Mutating a nanobody against a bacterial antitoxin

A histidine near the start of the target chain stands out in this site, an aromatic ring among charged, polar and aliphatic side chains. The target is a toxin-antitoxin system antitoxin component (TIGR02293 family) from Pseudomonadota. Every structure and binding outcome here is predicted, not measured.

Target sequence: MSEVHTGKLSSVERVQLTRVIMSILDSWGMTAKQQVDLLNLPPKTPSRALRRYREDTPFPQTNEVDERLEHIVGIVDALRTTYPHNPAMGALWMKQRNKQFQDRSPLRVMVDEGLDGMMRIRAHLDCAYDWFNDSRTGASGK

Starting nanobody: DVQLQASGGGSVQAGGSLRLSCVASQNDFLRGYMGWYRQVPGSQRERVALILYGIELQAGSVEGRFTISRDNAKNSIYLQMNNLKPEDSAVYYCRAKYGNDYWGQGTQVTVSS

A model of the two together, with the target as the first chain:
Amino acid sequence: MSEVHTGKLSSVERVQLTRVIMSILDSWGMTAKQQVDLLNLPPKTPSRALRRYREDTPFPQTNEVDERLEHIVGIVDALRTTYPHNPAMGALWMKQRNKQFQDRSPLRVMVDEGLDGMMRIRAHLDCAYDWFNDSRTGASGK
Amino acid sequence: DVQLQASGGGSVQAGGSLRLSCVASQNDFLRGYMGWYRQVPGSQRERVALILYGIELQAGSVEGRFTISRDNAKNSIYLQMNNLKPEDSAVYYCRAKYGNDYWGQGTQVTVSS
């Protein structure tokens, strides 16, 4: 379990996080359906709810959504570490087909495989995360 | 051990500004969760701003007047406090958490009317 807890945010803080997450998913070129699925939002989430998440409404506070948020922010952080001066390269990497993922993009892996896909992509990008969550040895954030 | 050194406090008139600084002894430490908290005697510490995996958030209680930021080259986080009010007077603490949970020693901010 991550030491950082999105469930401990105030409503105001959570609205701010929600807006940033929507901006990130938009920058990755995700469709509304892909965003709903990736975030584990209710399947019938209307487009107007997604618009309100970009404005003033926090994501539902459930364990399922919060787990997805943790991995999204972890992936974003790892991309910033990998491409510290070029955030466009991080977004490009997420969208480009990659032989390491059977010619799927990292984004496609996450859409196809849900939470397991998000964990795979995060582990690929971030040795510290990978070390904490399986047997692989690497430098920690300490 | 990781050490967090908070500084930049002082006395200021209402409406003024201060910038608090917090320097970490280890560079990789400024990942994950970082935050600024404040405490008046007899009250619980109140979070006023945080960085959650590089995402900068602020508390509703400060009504957009405080901005947290990070400078990885200087191994530091900052709290820019604008339009200060007497009710902002408190000891301000920085916190960093990634695995272990570390706190700075605090820096006093006093806002006079």
């Amino acid at each position: 379990m991550s030491e950082v807890h999105t469930g401990k945010l105030s409503s105001v803080e959570r609205v701010q996080l929600t807006r940033v997450i929507m901006s990130i998913l938009d920058s990755w070129g995700m469709t509304a359906k892909q965003q709903v699925d990736l975030l584990n939002l209710p399947p019938k989430t209307p487009s107007r709810a997604l618009r309100r998440y970009r404005e003033d409404t926090p994501f539902p506070q459930t364990n399922e959504v919060d787990e997805r948020l943790e991995h999204i922010v972890g992936i974003v952080d790892a991309l910033r570490t990998t491409y510290p001066h070029n955030p466009a390269m991080g977004a490009l990497w997420m969208k480009q087909r990659n032989k390491q993922f059977q010619d799927r993009s990292p984004l496609r892996v996450m859409v196809d495989e849900g939470l397991d896909g998000m964990m795979r992509i995060r582990a690929h990008l971030d040795c510290a995360y990978d070390w904490f969550n399986d047997s692989r040895t690497g430098a920690s954030g300490k | 051990d990781v050490q967090l050194q908070a500084s930049g406090g002082g006395s200021v008139q209402a409406g003024g500004s201060l910038r608090l600084s917090c320097v970490a002894s280890q560079n990789d430490f400024l990942r994950g969760y970082m935050g600024w908290y404040r405490q008046v005697p007899g009250s619980q510490r109140e979070r006023v701003a945080l960085i959650l995996y590089g995402i900068e958030l602020q508390a509703g209680s400060v009504e957009g007047r405080f901005t947290i930021s990070r400078d990885n080259a200087k191994n530091s986080i900052y709290l820019q406090m604008n339009n200060l009010k007497p009710e902002d007077s408190a000891v301000y603490y920085c916190r960093a958490k990634y695995g272990n949970d570390y706190w700075g020693q605090g820096t006093q901010v006093t806002v006079s009317s």

Numbering runs sequentially along each chain, not by an antibody scheme. Each mutant is made from the parent, the best nanobody so far, and compared with it.

Is the leucine 52 to aspartate mutant a stronger binder, a weaker binder or unchanged?

Prediction: A much weaker binder. Leu52, in CDR2, rests against target Leu17, whereas the mutant cannot be placed reliably. A charge is probably costly beside that hydrophobic side chain.

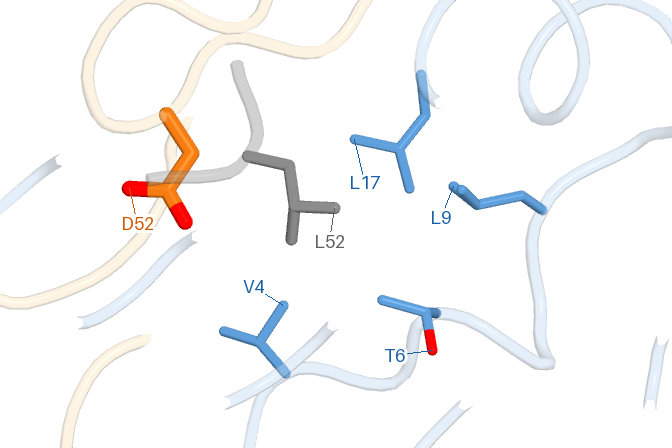
Leucine 52 to aspartate, overlaid on the parent's pose near target Leu9 and Leu17, with the old side chain gray, the new one orange and target residues blue. Here and below, any dashes link polar atoms that lie close in one sampled model; a bond that most other predictions lack is treated as absent in the text.

What affinity change is expected from tyrosine 53 to valine with tyrosine 98 to histidine?

Prediction: A large decrease. Tyr53 lies against target Val73 and Asp77, while Tyr98, in CDR3, only grazes target Ala128. No dependable binding mode emerges. Losing the Tyr53 ring is the likelier cause, though the pair does not isolate it.

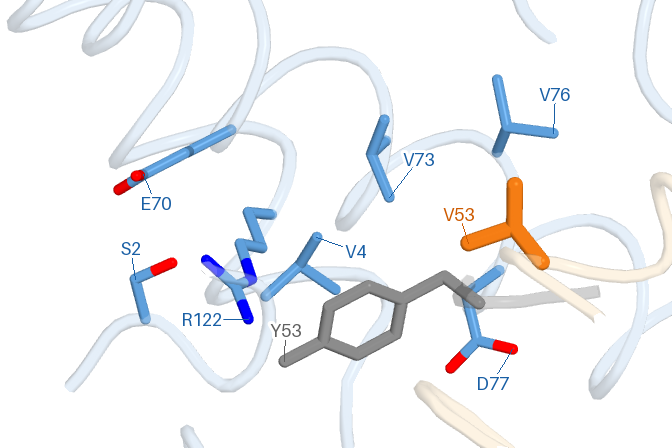
Tyrosine 53 to valine, with target Glu70, Val73, Asp77 and Arg122.

Is lysine 97 to glutamate likely to gain or lose affinity?

Prediction: Likely to gain, and this mutant becomes the parent. Lys97, in CDR3, forms a salt bridge with target Glu3. Glu97 instead touches target His5 and hydrogen-bonds to it, apparently a more useful pairing.

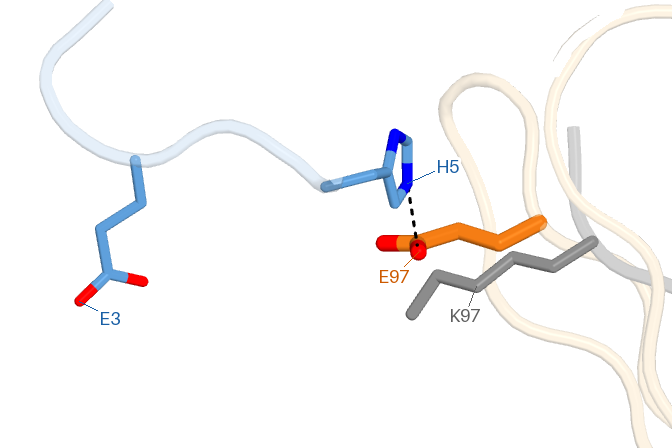
Lysine 97 to glutamate, with target Glu3 and His5.

What are isoleucine 55 to asparagine and glutamate 56 to aspartate likely to do to binding?

Prediction: Likely diminish it greatly. In CDR2, Ile55 covers target Leu17, Val20 and Val73, while Glu56 just brushes target Gln16. The mutant finds no convincing fit, plausibly because a polar amide suits that hydrophobic patch poorly.

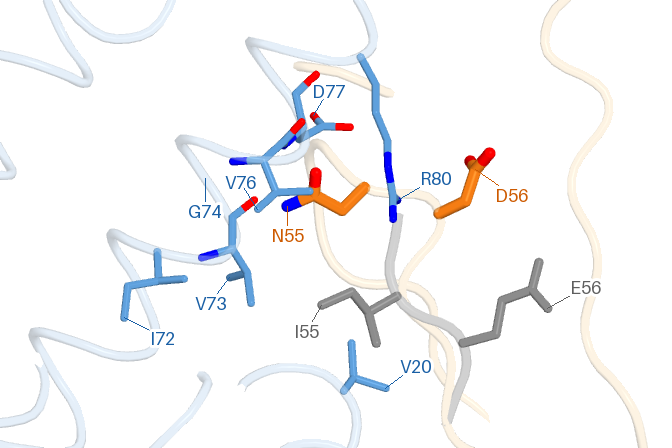
Isoleucine 55 to asparagine and glutamate 56 to aspartate, overlaid on the parent's pose near target Val20 and Val73.

Does leucine 50 to arginine with glutamine 58 to threonine make binding stronger, weaker or no different?

Prediction: Much weaker. In CDR2, Leu50 leans on target Glu13. Arg50 forms a salt bridge there, touches target Leu9 and hydrogen-bonds to the backbone of target Lys8. Thr58 keeps the backbone hydrogen bond to target Gln16 and adds another, and binder Glu63 also bonds to Gln16. However, binder Tyr53 loses the hydrogen bond it makes to target Glu70 in the parent. The contacts mostly look like gains and do not readily explain the drop.

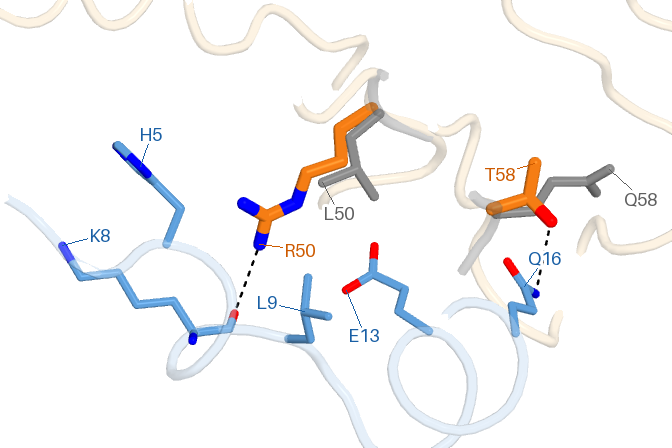
Leucine 50 to arginine and glutamine 58 to threonine, with target Lys8, Leu9, Glu13 and Gln16.

How is affinity expected to change with leucine 52 to arginine and glycine 54 to tyrosine?

Prediction: A large decrease. In this parent, Leu52 rests on target His5. Arg52 pairs with target Glu70 but approaches the positive target Arg122. Tyr54 presses on target Arg80, which glycine only skims. The nanobody shifts, and its Leu50 and Tyr53 lose contact with target Glu13 and Glu70, respectively. Repulsion and bulk may both contribute.

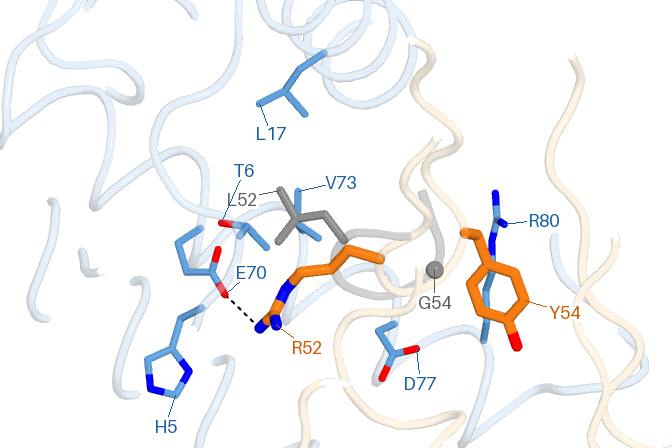
Leucine 52 to arginine and glycine 54 to tyrosine, with target His5, Glu70 and Arg80.

Would leucine 57 to glutamate with glutamate 97 to tyrosine gain or lose affinity?

Prediction: Likely to lose a great deal. Leu57, in CDR2, nestles among target Leu9, Gln16 and Leu17, and Glu97 bonds to target His5. The mutant's placement is uncertain. Putting a charge among leucines and removing the histidine's partner could each hurt.

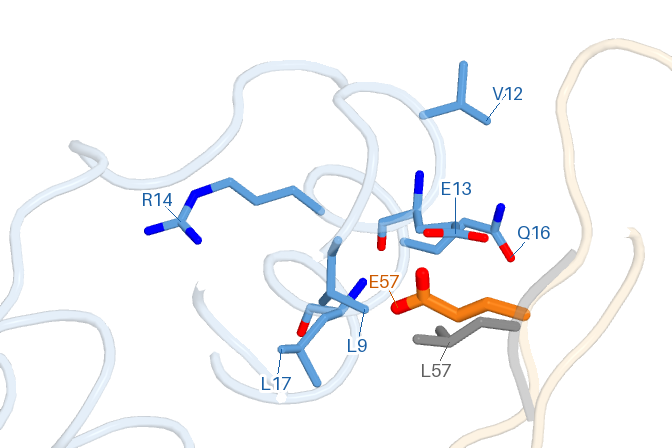
Leucine 57 to glutamate, overlaid on the parent's pose near target Leu9, Gln16 and Leu17.

What is the likely effect of aspartate 28 to glutamate with glycine 54 to alanine?

Prediction: Diminished binding. Position 28, in CDR1, has no lasting target contact either way. Ala54 sits more firmly than glycine against target Asp77 and Arg80, with a backbone hydrogen bond to the latter. Binder Tyr53 gains a hydrogen bond to target Arg122, but binder Glu97 loses its bond to target His5, a loss that may outweigh the gains.

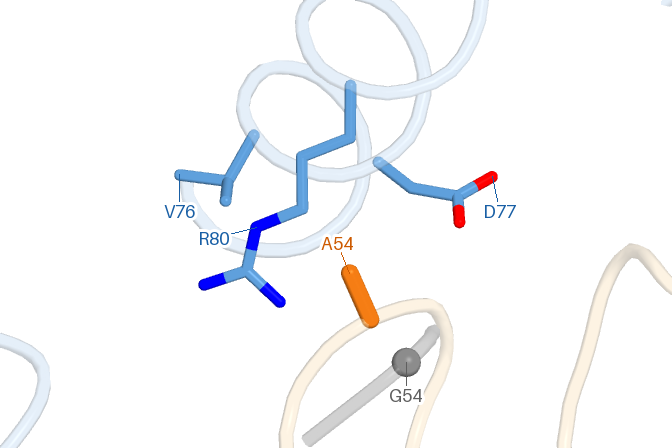
Glycine 54 to alanine, with target Val76, Asp77 and Arg80.

Where does tyrosine 98 to serine belong: stronger binder, weaker binder or no change?

Prediction: Essentially no change, so the parent stays. Tyr98 makes only glancing contact with target Ala128 and Tyr129, and serine makes none that persists. The ring seems dispensable.

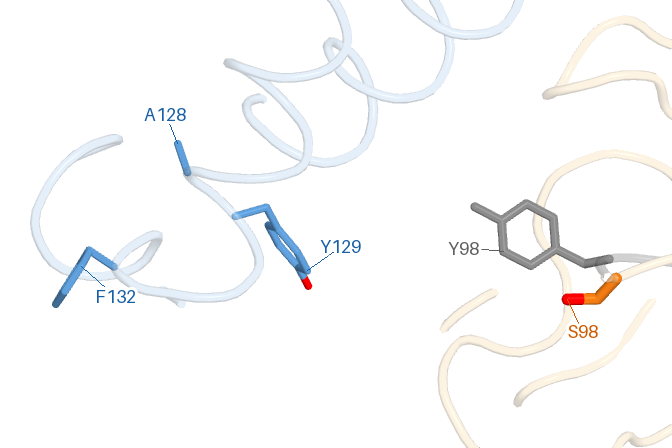
Tyrosine 98 to serine, with target Ala128, Tyr129 and Phe132.

What is the expected affinity change for tyrosine 53 to glutamate with tyrosine 98 to isoleucine?

Prediction: A decrease. Tyr53 hydrogen-bonds to target Glu70 and spans target Val73, Gly74 and Asp77. Glu53 still touches Val73 and Gly74 and gains a salt bridge to target Arg122, but sits near the negative Asp77. Binder Leu52 also leaves target His5. Ile98 holds no contact, like the tolerated serine, so suspicion falls on position 53.

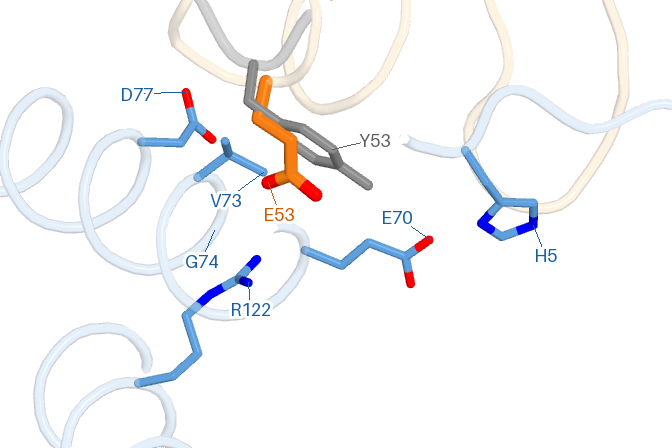
Tyrosine 53 to glutamate, with target Glu70, Val73, Asp77 and Arg122.

Is aspartate 28 to glycine likely to gain or lose affinity?

Prediction: Likely neither, and the parent is kept. Neither residue engages the target consistently, which probably explains the indifference.

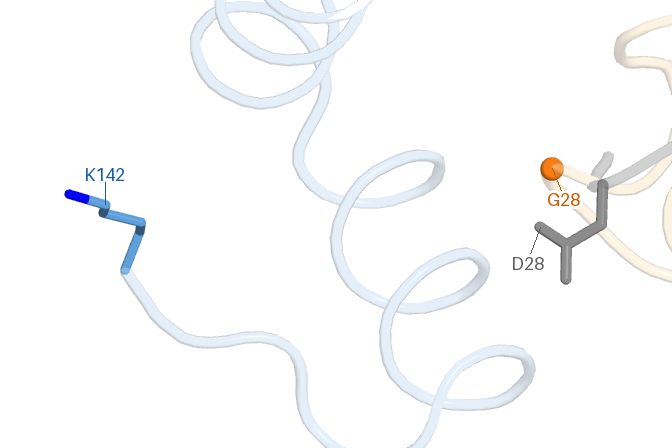
Aspartate 28 to glycine, with target Lys142.

What are aspartate 28 to asparagine and glutamine 58 to tyrosine likely to do to binding?

Prediction: Likely enhance it, and both are carried forward. Asn28 makes no stable target contact, and Tyr58 keeps the backbone hydrogen bond to target Gln16. Binder Tyr53 even loses its bond to target Glu70. The contacts do not explain the gain, and neither mutation can be credited alone.

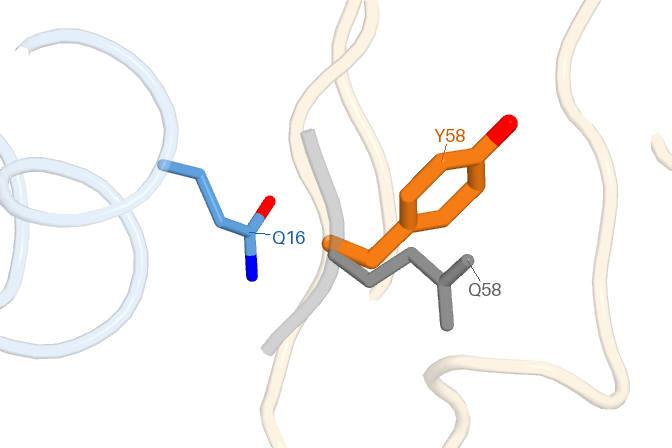
Glutamine 58 to tyrosine, with target Gln16.

Does phenylalanine 29 to isoleucine with tyrosine 33 to phenylalanine give a stronger binder, a weaker one or no change?

Prediction: A much weaker one. In CDR1, Tyr33 rests on target His5, while Phe29 has no regular target partner. The mutant yields no trustworthy complex. The Tyr33 hydroxyl may matter, or Phe29 may support the loop's shape.

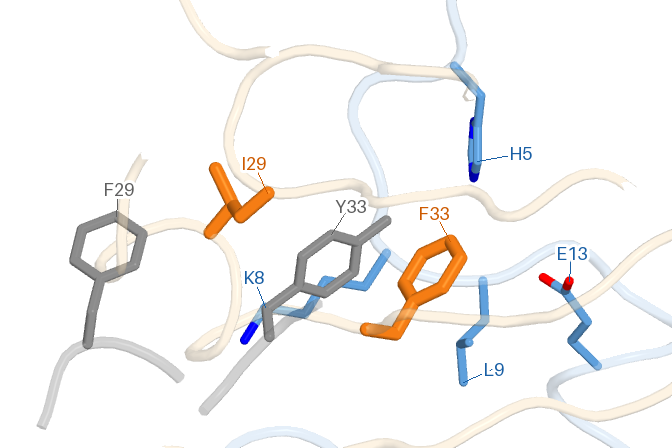
Phenylalanine 29 to isoleucine and tyrosine 33 to phenylalanine, with target His5, Leu9 and Glu13.

What affinity change is expected from leucine 30 to phenylalanine with isoleucine 55 to valine?

Prediction: None to speak of, so neither is kept. Position 30, in CDR1, has no persistent contact before or after. Val55 reaches target Leu17, Val20 and Val73 just as isoleucine does, suggesting that a smaller hydrophobic residue suffices. Binder Leu52 picks up target Val73, while binder Leu50 lets go of target Glu13.

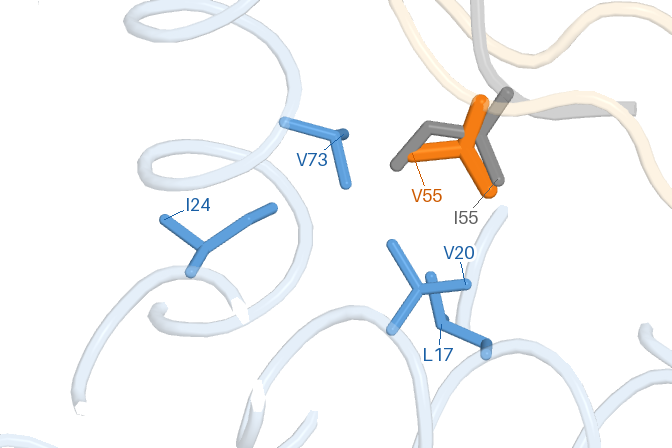
Isoleucine 55 to valine, with target Leu17, Val20 and Val73.

Would isoleucine 55 to valine with glutamate 56 to proline gain or lose affinity?

Prediction: Likely to gain, making this the new parent. Val55 keeps target Val20 and Val73 but not Leu17, and Pro56, like glutamate, only brushes target Gln16. Binder Tyr53 regains its hydrogen bond to target Glu70. Since valine brings no gain in the previous pairing, proline may help by stiffening CDR2, though it is not tested alone.

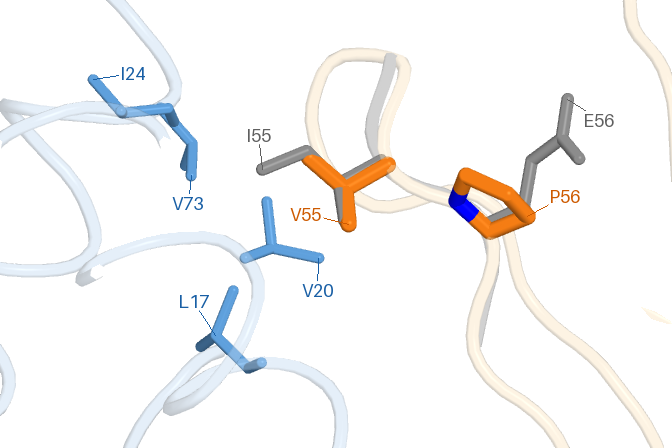
Isoleucine 55 to valine and glutamate 56 to proline, with target Leu17, Val20 and Val73.

What are leucine 50 to isoleucine and leucine 52 to proline likely to do to binding?

Prediction: Likely diminish it sharply. The leucines rest on target Glu13 and His5, respectively, whereas Ile50 merely grazes target Leu9 and Pro52 holds no contact. The nanobody moves, its Glu63 bonding to target Gln16 and its Arg95 pairing with target Glu3. Proline or the differently branched isoleucine may distort CDR2.

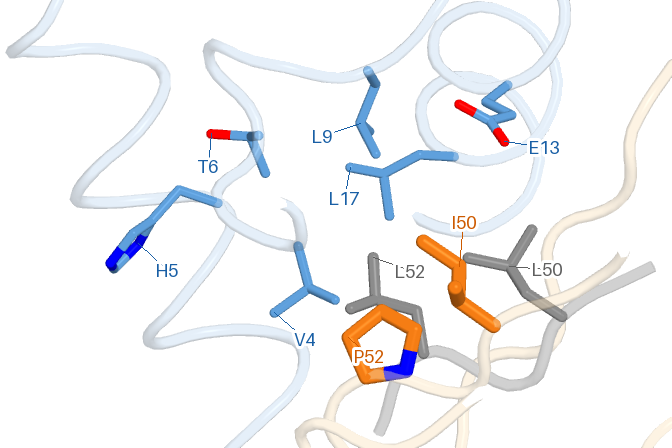
Leucine 50 to isoleucine and leucine 52 to proline, with target His5, Leu9 and Glu13.

The best design overall combines aspartate 28 to asparagine, isoleucine 55 to valine, glutamate 56 to proline, glutamine 58 to tyrosine and lysine 97 to glutamate. It is predicted to bind far better than the start, with a confidently modelled interface.

Final nanobody: DVQLQASGGGSVQAGGSLRLSCVASQNNFLRGYMGWYRQVPGSQRERVALILYGVPLYAGSVEGRFTISRDNAKNSIYLQMNNLKPEDSAVYYCRAEYGNDYWGQGTQVTVSS

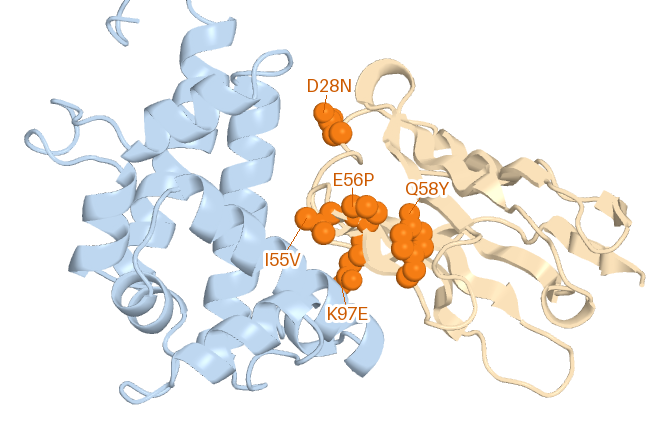
The final complex, with the target pale blue, the binder pale orange and side chains that differ from the start as orange spheres.

The predictions favor a largely hydrophobic CDR2: leucines at 50, 52 and 57 against target His5, Leu9, Glu13 and Leu17, and valine or isoleucine at 55 over target Val20 and Val73. They also favor tyrosine at 53 along the target helix from Glu70 to Asp77, and glycine at 54. Binder Pro56 and Tyr58 are favored as parts of paired mutations, with position 58 keeping a backbone hydrogen bond to target Gln16.

Around this core, target His5 takes the binder's Tyr33 ring and a hydrogen bond from its Glu97. Framework Arg47, Glu63 and Arg70 form salt bridges with target Glu13, Arg19 and Asp77, respectively. Binder positions 28 and 98 tolerate small side chains. The predictions disfavor mutants that put charged or polar residues into the hydrophobic core, bulk at 54 or proline at 52, even when new salt bridges appear.